Substitutions in a minibinder against an iron-sulfur cluster assembly accessory protein

The surface covered by the binder spans one side of a helix, several strands and the neighbouring loops of an iron-sulfur cluster assembly accessory protein from Ectothiorhodospiraceae. It mixes aliphatic and aromatic side chains with polar and charged ones. The binder is a 64-residue minibinder with three helices. All structures and binding changes described here come from computation, with none measured in the laboratory.

Target sequence: MNTTAIESSTPTSSAQVPEADRVRATDKATRHILKQMESDPSAIGFRLEVKRTGCSGWMYVVDLVREARDDDMIFGVGGGLDIYVDEKSFSFVHGTEIDFVSEGLTRQLVFNNPNVTAECGCGESFSI

Starting binder sequence: SPKFYLSPNGNKAMQREMRREMKKAGVPDKEIEKHLEKVMDIYTVSPEKGNEEFEKILEKYRQQ

Predicted starting complex, target first:
Amino acid sequence: MNTTAIESSTPTSSAQVPEADRVRATDKATRHILKQMESDPSAIGFRLEVKRTGCSGWMYVVDLVREARDDDMIFGVGGGLDIYVDEKSFSFVHGTEIDFVSEGLTRQLVFNNPNVTAECGCGESFSI
Amino acid sequence: SPKFYLSPNGNKAMQREMRREMKKAGVPDKEIEKHLEKVMDIYTVSPEKGNEEFEKILEKYRQQ
Repeated sequence: MNTTAIESSTPTSSAQVPEADRVRATDKATRHILKQMESDPSAIGFRLEVKRTGCSGWMYVVDLVREARDDDMIFGVGGGLDIYVDEKSFSFVHGTEIDFVSEGLTRQLVFNNPNVTAECGCGESFSI
Repeated sequence: SPKFYLSPNGNKAMQREMRREMKKAGVPDKEIEKHLEKVMDIYTVSPEKGNEEFEKILEKYRQQ
């Protein structure tokens, strides 16, 4: 008998996430996010969520984090930045690399998500 | 095609509208891009906080 099942209903640790499935960020994205956190001393990290949109797709939703939720997965990405992803959103965004792009007057985060199968022509939503 | 943006086309349209609103509020032309850059940098990590900063700018100039 070598079967011991550990069923976890506690917050999921990112330590067990395979490298290919981890949420990551480039140095540019990390520096940008940390810069914006400087004006909010209560911020402990950056949240990446997905929410359903009415076009039968999904969109990214972001915010600064002040408190962890019980279902958060937390990914350290360097520079002391932690990225928070709730368990539901993780199934959509696992393996995503967050980048920051500054082209002309456009400054935006880019989500390089390997799970995306289609994008809306406007670039505002995606399908899995 | 793995790339996905938060709102690349909406980002440009939102910036155009913000410039228009700042002009209407009396923001000097030479200051508009500086304000816009600050607001947009905040928006990229927190749309709510970015919106709050934008409204503060408008309120400041509308009261002059």

Each round alters the current lead, meaning the best design so far, which at first is the starting binder. All changes are to the binder.

In round 1, V45L is likely to be highly detrimental to binding relative to the current lead. Binder V45, in the second helix, sits against target I33, Q36, F46 and L64 and shares a backbone hydrogen bond with target D63. With leucine, no reliable bound arrangement emerges. Leucine is also hydrophobic but reaches further, which suggests that this mostly nonpolar pocket has little spare room.

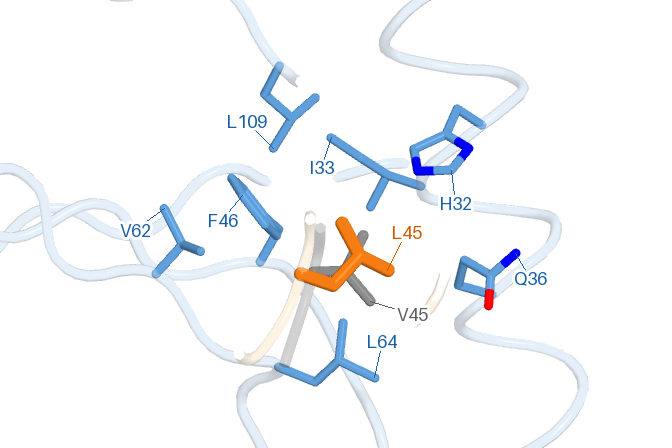
V45L is shown with target I33, Q36, F46 and L64, with the old side chain in gray, the new one in orange and target residues in blue. Dashes in these pictures mark polar contacts in a single prediction; the discussion ignores those that don't recur across predictions.

In round 2, the P8L variant is predicted to bind about as well as the current lead. Proline and leucine at this first-helix position both only graze target Q108 and G123, although the binder shifts on the target. The larger side chain apparently finds little to bury, and the change is not kept.

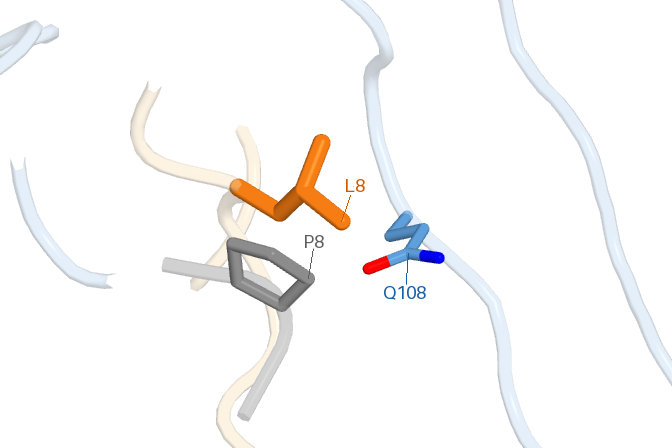
P8L is shown near target Q108, with the old binder overlaid on the new pose.

After D41E and V45E in round 3, the binder is expected to show a large loss in affinity. In the lead, binder D41 rests against target H32 and forms a salt bridge with target R107, while binder V45 fills its pocket. The variant cannot be placed with confidence. Burying a carboxylate in that pocket is plausibly costly, but this round does not separate the two changes.

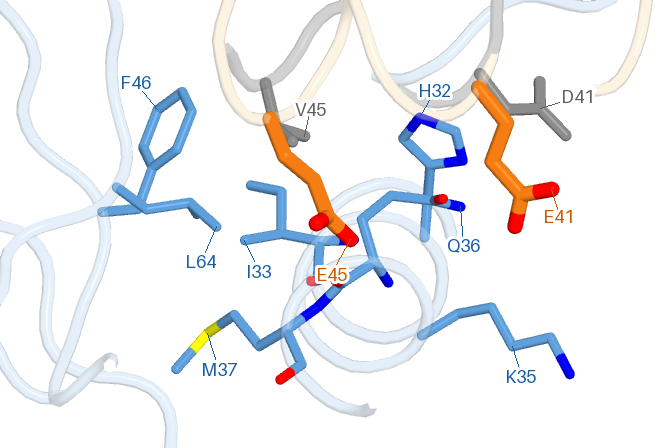
D41E and V45E are overlaid on the earlier pose, near target H32, I33, Q36, F46 and L64.

In round 4, the binder carrying F4Y and T44A shows a predicted gain in affinity over the current lead. Binder F4, in the N-terminal loop, lies against target Y60 and S125 and makes a backbone hydrogen bond with target F111; the tyrosine lies against target M59 and V61 instead. Neighbouring binder Y5 gains packing with target Y60 and F111 and a backbone hydrogen bond with Y60. In the second helix, binder T44 gives up its hydrogen bond to target H32, and the alanine only brushes target H32, V62, F100 and R107 to L109. Binder V45 loses its backbone bond to target D63.

Better seating of the loop may outweigh the lost bonds, though neither change can be credited alone. Both are carried forward in the new lead.

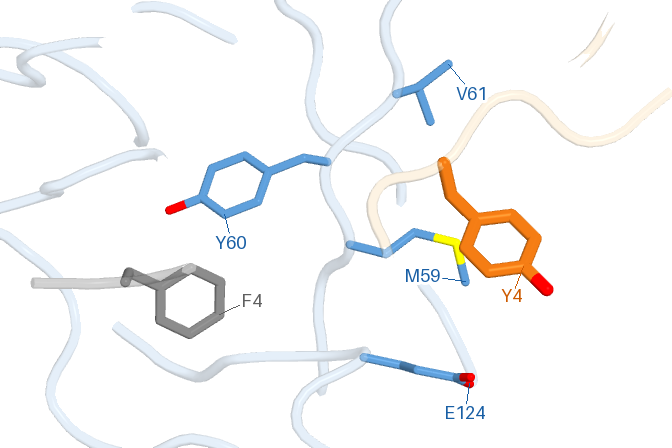
F4Y is shown with target M59, Y60, V61 and E124, with the old binder overlaid on the new pose.

In round 5, N11L is likely to be very harmful to binding relative to this new lead. Binder N11, in the first helix, lies against target Q108, and the leucine variant has no dependable placement. A small polar amide may suit the glutamine better than a branched hydrocarbon does.

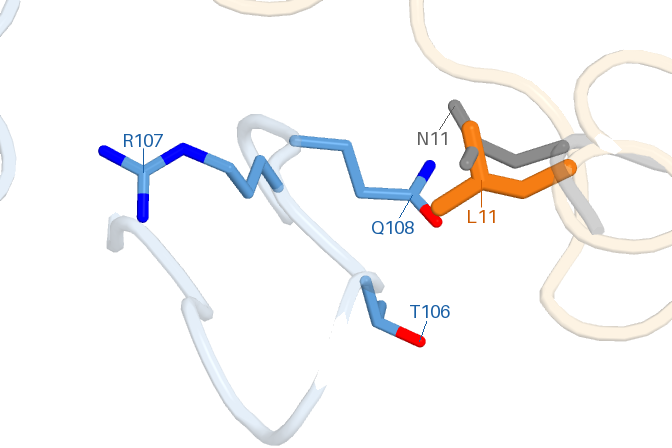
N11L is overlaid on the earlier pose beside target T106, R107 and Q108.

The round 6 variant, with N11L and D41E, is predicted to be a much weaker binder than the current lead. In the lead, binder N11 meets target Q108, while binder D41 contacts target H32 and R107, with a backbone hydrogen bond to the histidine and a salt bridge to the arginine. No convincing complex is obtained. Since N11L alone has that effect, the round says little about D41E.

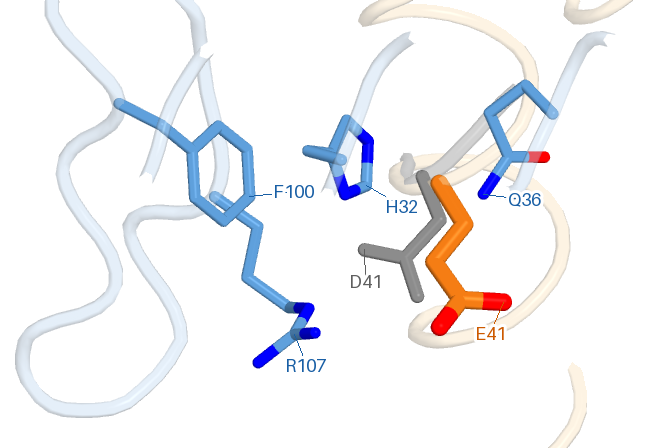
D41E is overlaid on the earlier pose near target H32, Q36, F100 and R107.

After P47F in round 7, modelled affinity falls far below that of the current lead. Both proline and phenylalanine, at the start of the third helix, lean on target V62. Binder V45 even regains its backbone bond to target D63, and binder S46 gains packing against that aspartate. The contacts do not explain the loss; proline's rigid backbone may help set the start of the helix.

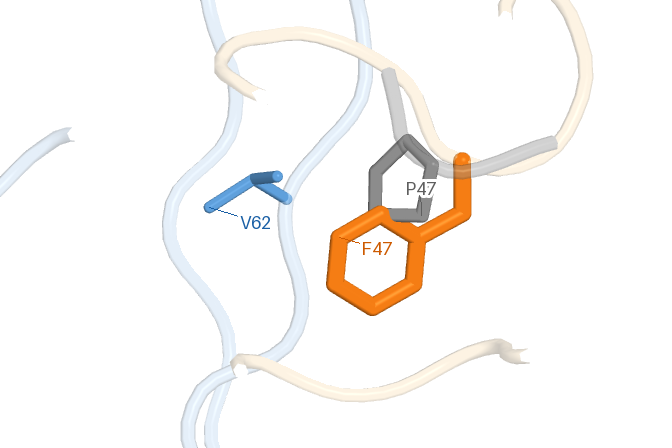
P47F is shown beside target V62.

In round 8, the binder carrying D41K and S46R shows a large predicted loss of affinity. The changes replace the salt-bridge partner of target R107 and the loop serine that hydrogen bonds to target D63, and the binding mode becomes uncertain. Lysine beside R107 would be expected to repel it, but the contribution of S46R is unresolved.

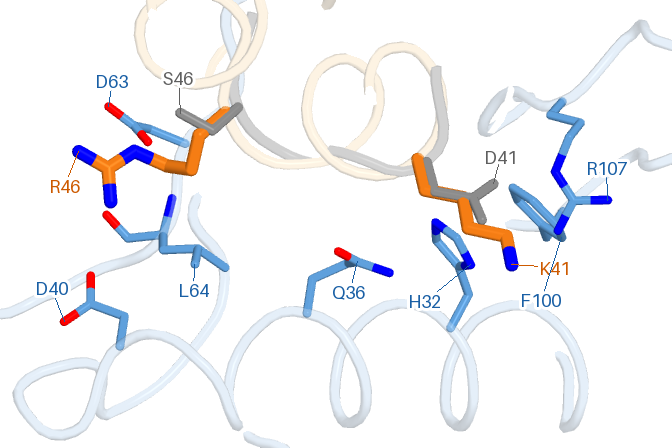
D41K and S46R are overlaid on the earlier pose near target H32, D40, D63 and R107.

In round 9, Y4F with N11M is likely to be detrimental to binding relative to the current lead. The restored phenylalanine stays against target M59 and V61 and also reaches target K51, while methionine at binder position 11 makes only faint contact with target Q108. The looser contact fits a preference for asparagine there, although removal of the tyrosine hydroxyl may also matter.

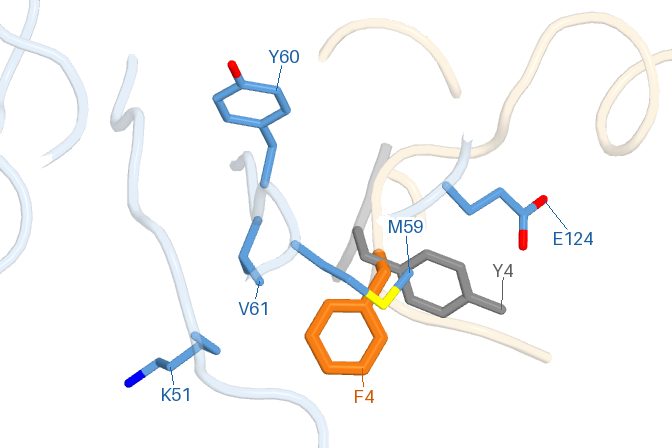
Y4F is shown with target K51, M59, Y60 and V61.

In round 10, the E37H variant is computed to be a far weaker binder than the current lead. Binder E37, one helical turn from D41, lies along target R107 and forms a salt bridge with it. The variant has no well-defined position on the target. Histidine is shorter and mostly uncharged, so it probably cannot replace that pairing.

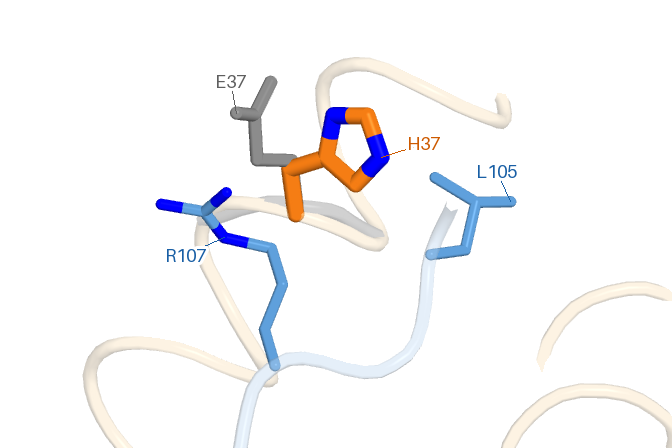
E37H is overlaid on the earlier pose beside target L105 and R107.

After Q63K in round 11, the binder is expected to show roughly the same affinity as the current lead. Neither side chain, near the end of the third helix, keeps in contact with the target, which probably explains why the added charge is tolerated. The lead is unchanged.

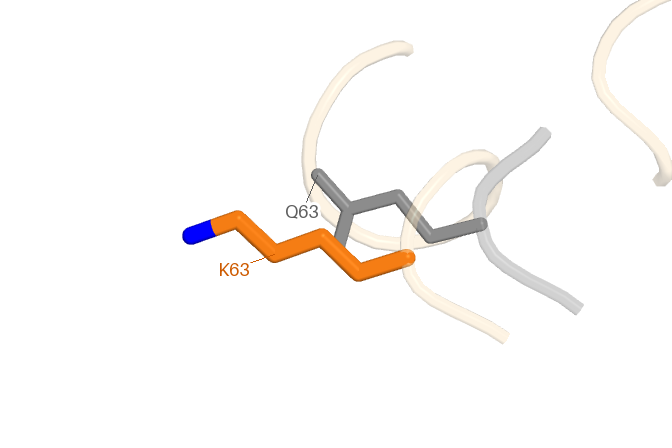
Q63K is shown with no target residue close enough to be drawn.

In round 12, the binder carrying E37A and P47T shows a steep drop in predicted affinity. Alanine loses the salt bridge to target R107 and scarcely reaches it. Threonine trades proline's packing against target V62 for contact with target V61 and hydrogen bonds to the V62 backbone. The binder shifts, bringing its Y5, N9 and M40 to target M59, E119 and R107, respectively. Meanwhile binder Y4 leaves target M59, and binder Y5 loses its packing and backbone bond with target Y60. The new contacts apparently do not repay those lost, and the cost cannot be assigned to either change alone.

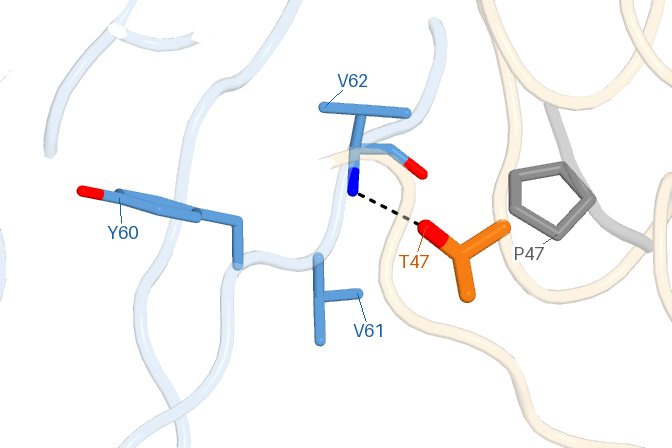
P47T is shown with target Y60, V61 and V62.

In round 13, D41E alone is likely to be strongly detrimental to binding. Where aspartate engages target H32 and R107, glutamate leaves the binder without a reliable placement. The charge is the same and the side chain is only one methylene longer, so the site appears to depend on reach and geometry. This change could by itself account for the losses in rounds 3 and 6.

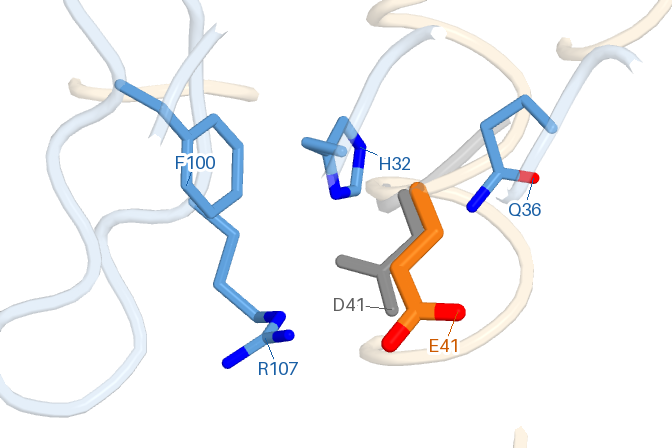
D41E is overlaid on the earlier pose among target H32, Q36, F100 and R107.

The round 14 variant, with N11M and D41N, is predicted to bind much more weakly than the current lead. The lead's contacts from these positions to target Q108, H32 and R107 give way to an uncertain complex. Asparagine keeps the size of aspartate but cannot form a salt bridge, a plausible cause that is confounded here by N11M.

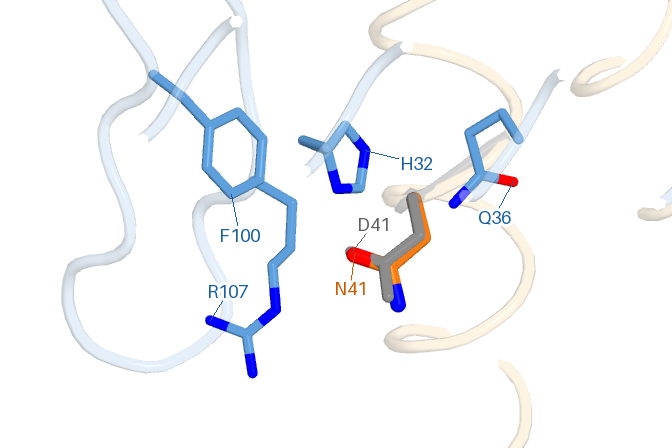
D41N is shown with target H32, Q36, F100 and R107.

After K12N and D41H in round 15, the binder is expected to lose much of its affinity, and no trustworthy binding mode is found. Binder K12 has no lasting target contact in the lead, whereas binder D41 holds target H32 and R107. Replacing the carboxylate with a bulkier ring is therefore the likelier cause, though it is not tested separately.

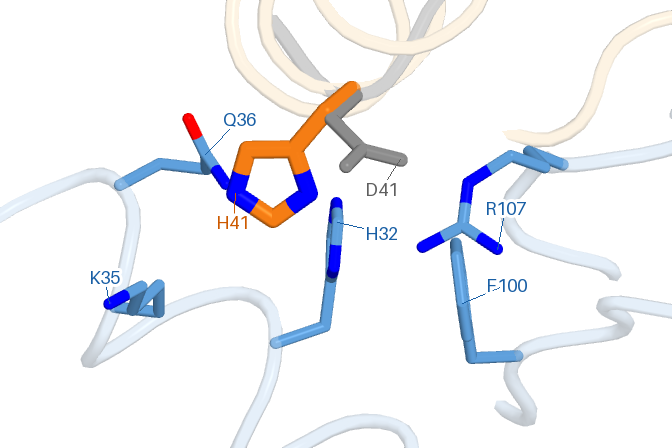
D41H is overlaid on the earlier pose near target H32, K35, Q36 and R107.

In round 16, the binder carrying I42L shows a large computed loss of affinity. Binder I42, in the second helix, only grazes target Q36, and leucine makes no persistent contact. So small a difference does not explain the result; altered packing within the binder is one possibility.

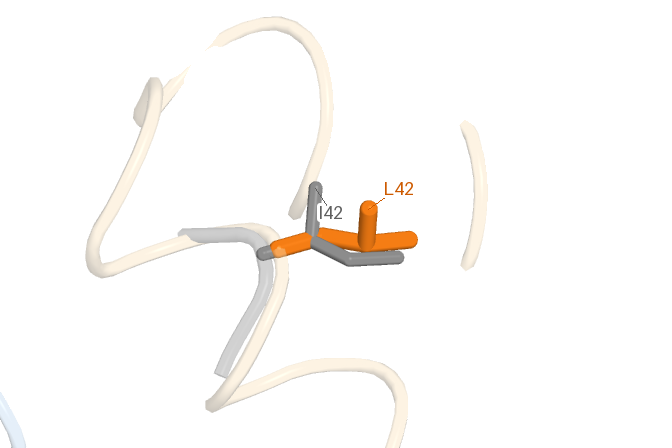
I42L is shown with the old binder overlaid on the new pose and no target residue close enough to be drawn.

In round 17, E48R is likely to be highly beneficial for binding relative to the current lead. Binder E48, in the third helix, places a negative charge close to target D63, and arginine forms a salt bridge with that residue. Turning repulsion into attraction is the probable source of the gain, which comes even though binder E37 loosens its contact with target R107. E48R joins F4Y and T44A in the new lead.

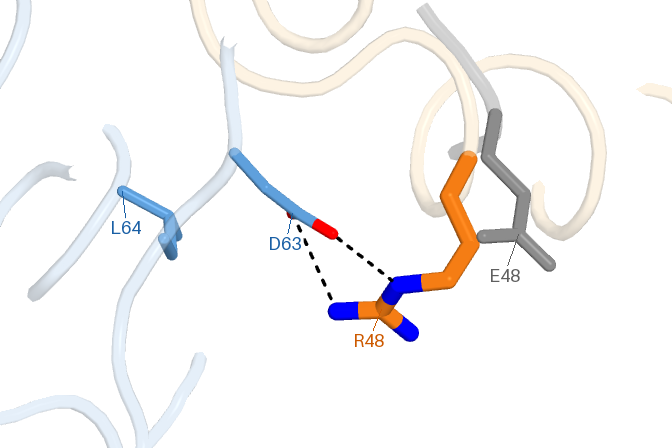
E48R is shown with target D63 and L64.

The round 18 variant, with E37D and R48K, is predicted to be a much weaker binder than this lead. Aspartate at binder position 37 packs against target R107, which the glutamate now only brushes, but lysine at position 48 loses the salt bridge to target D63. Binder S7 also loses its hydrogen bonds and packing with target E124. Arginine's longer reach and broad guanidinium group may suit D63 better than lysine's amine, although E37D could share the cost. Neither change is kept.

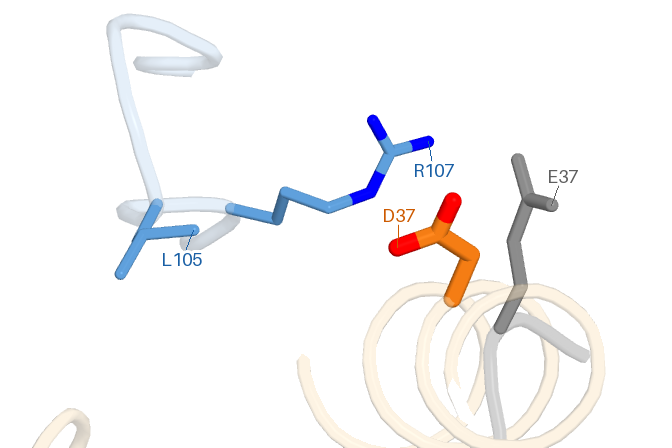
E37D is shown beside target L105 and R107.

The best design overall is the lead from round 17, carrying F4Y, T44A and E48R. It is predicted to bind far better than the starting binder, and its interface is modelled with confidence.

Final binder sequence: SPKYYLSPNGNKAMQREMRREMKKAGVPDKEIEKHLEKVMDIYAVSPRKGNEEFEKILEKYRQQ

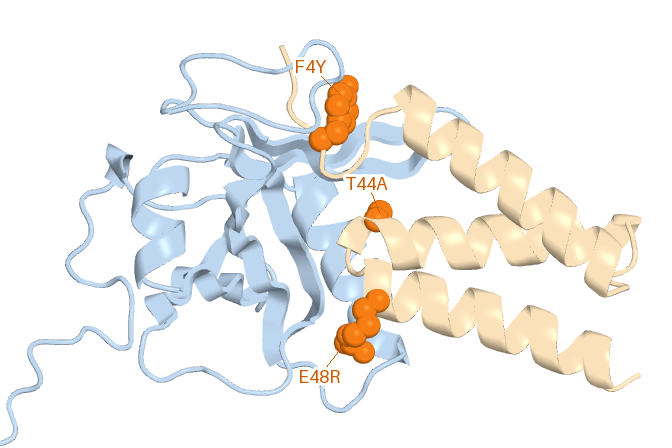
The whole final complex is shown with the target in pale blue, the binder in pale orange and the side chains that differ from the start as orange spheres.

The predictions favor a binder with closely sized side chains on its second helix: valine at position 45 for the pocket of target I33, Q36, F46 and L64, and aspartate at 41 for target H32 and R107. They also favor arginine at 48 opposite target D63, the only change that improves predicted binding when tried alone. Around it, binder S46 hydrogen bonds to target D63, binder P47 rests on target V62, and binder K49 pairs with target D40. In the N-terminal loop, binder Y5 lays an aromatic ring against target Y60 and F111, while binder L6 and S7 hydrogen bond to target Q108 and E124, respectively. Tyrosine at binder position 4 and alanine at 44 are favored as a pair, and binder N11, E37 and I42 are best retained.

The predictions argue against lengthening the side chains at binder positions 41 and 45, removing the acids near target R107, leaving an acid opposite target D63, or placing a large hydrophobic residue at binder position 11 or 47. The changes tried at peripheral positions 8 and 63 make little difference, whereas even the conservative V45L, D41E and I42L each carry a large predicted cost.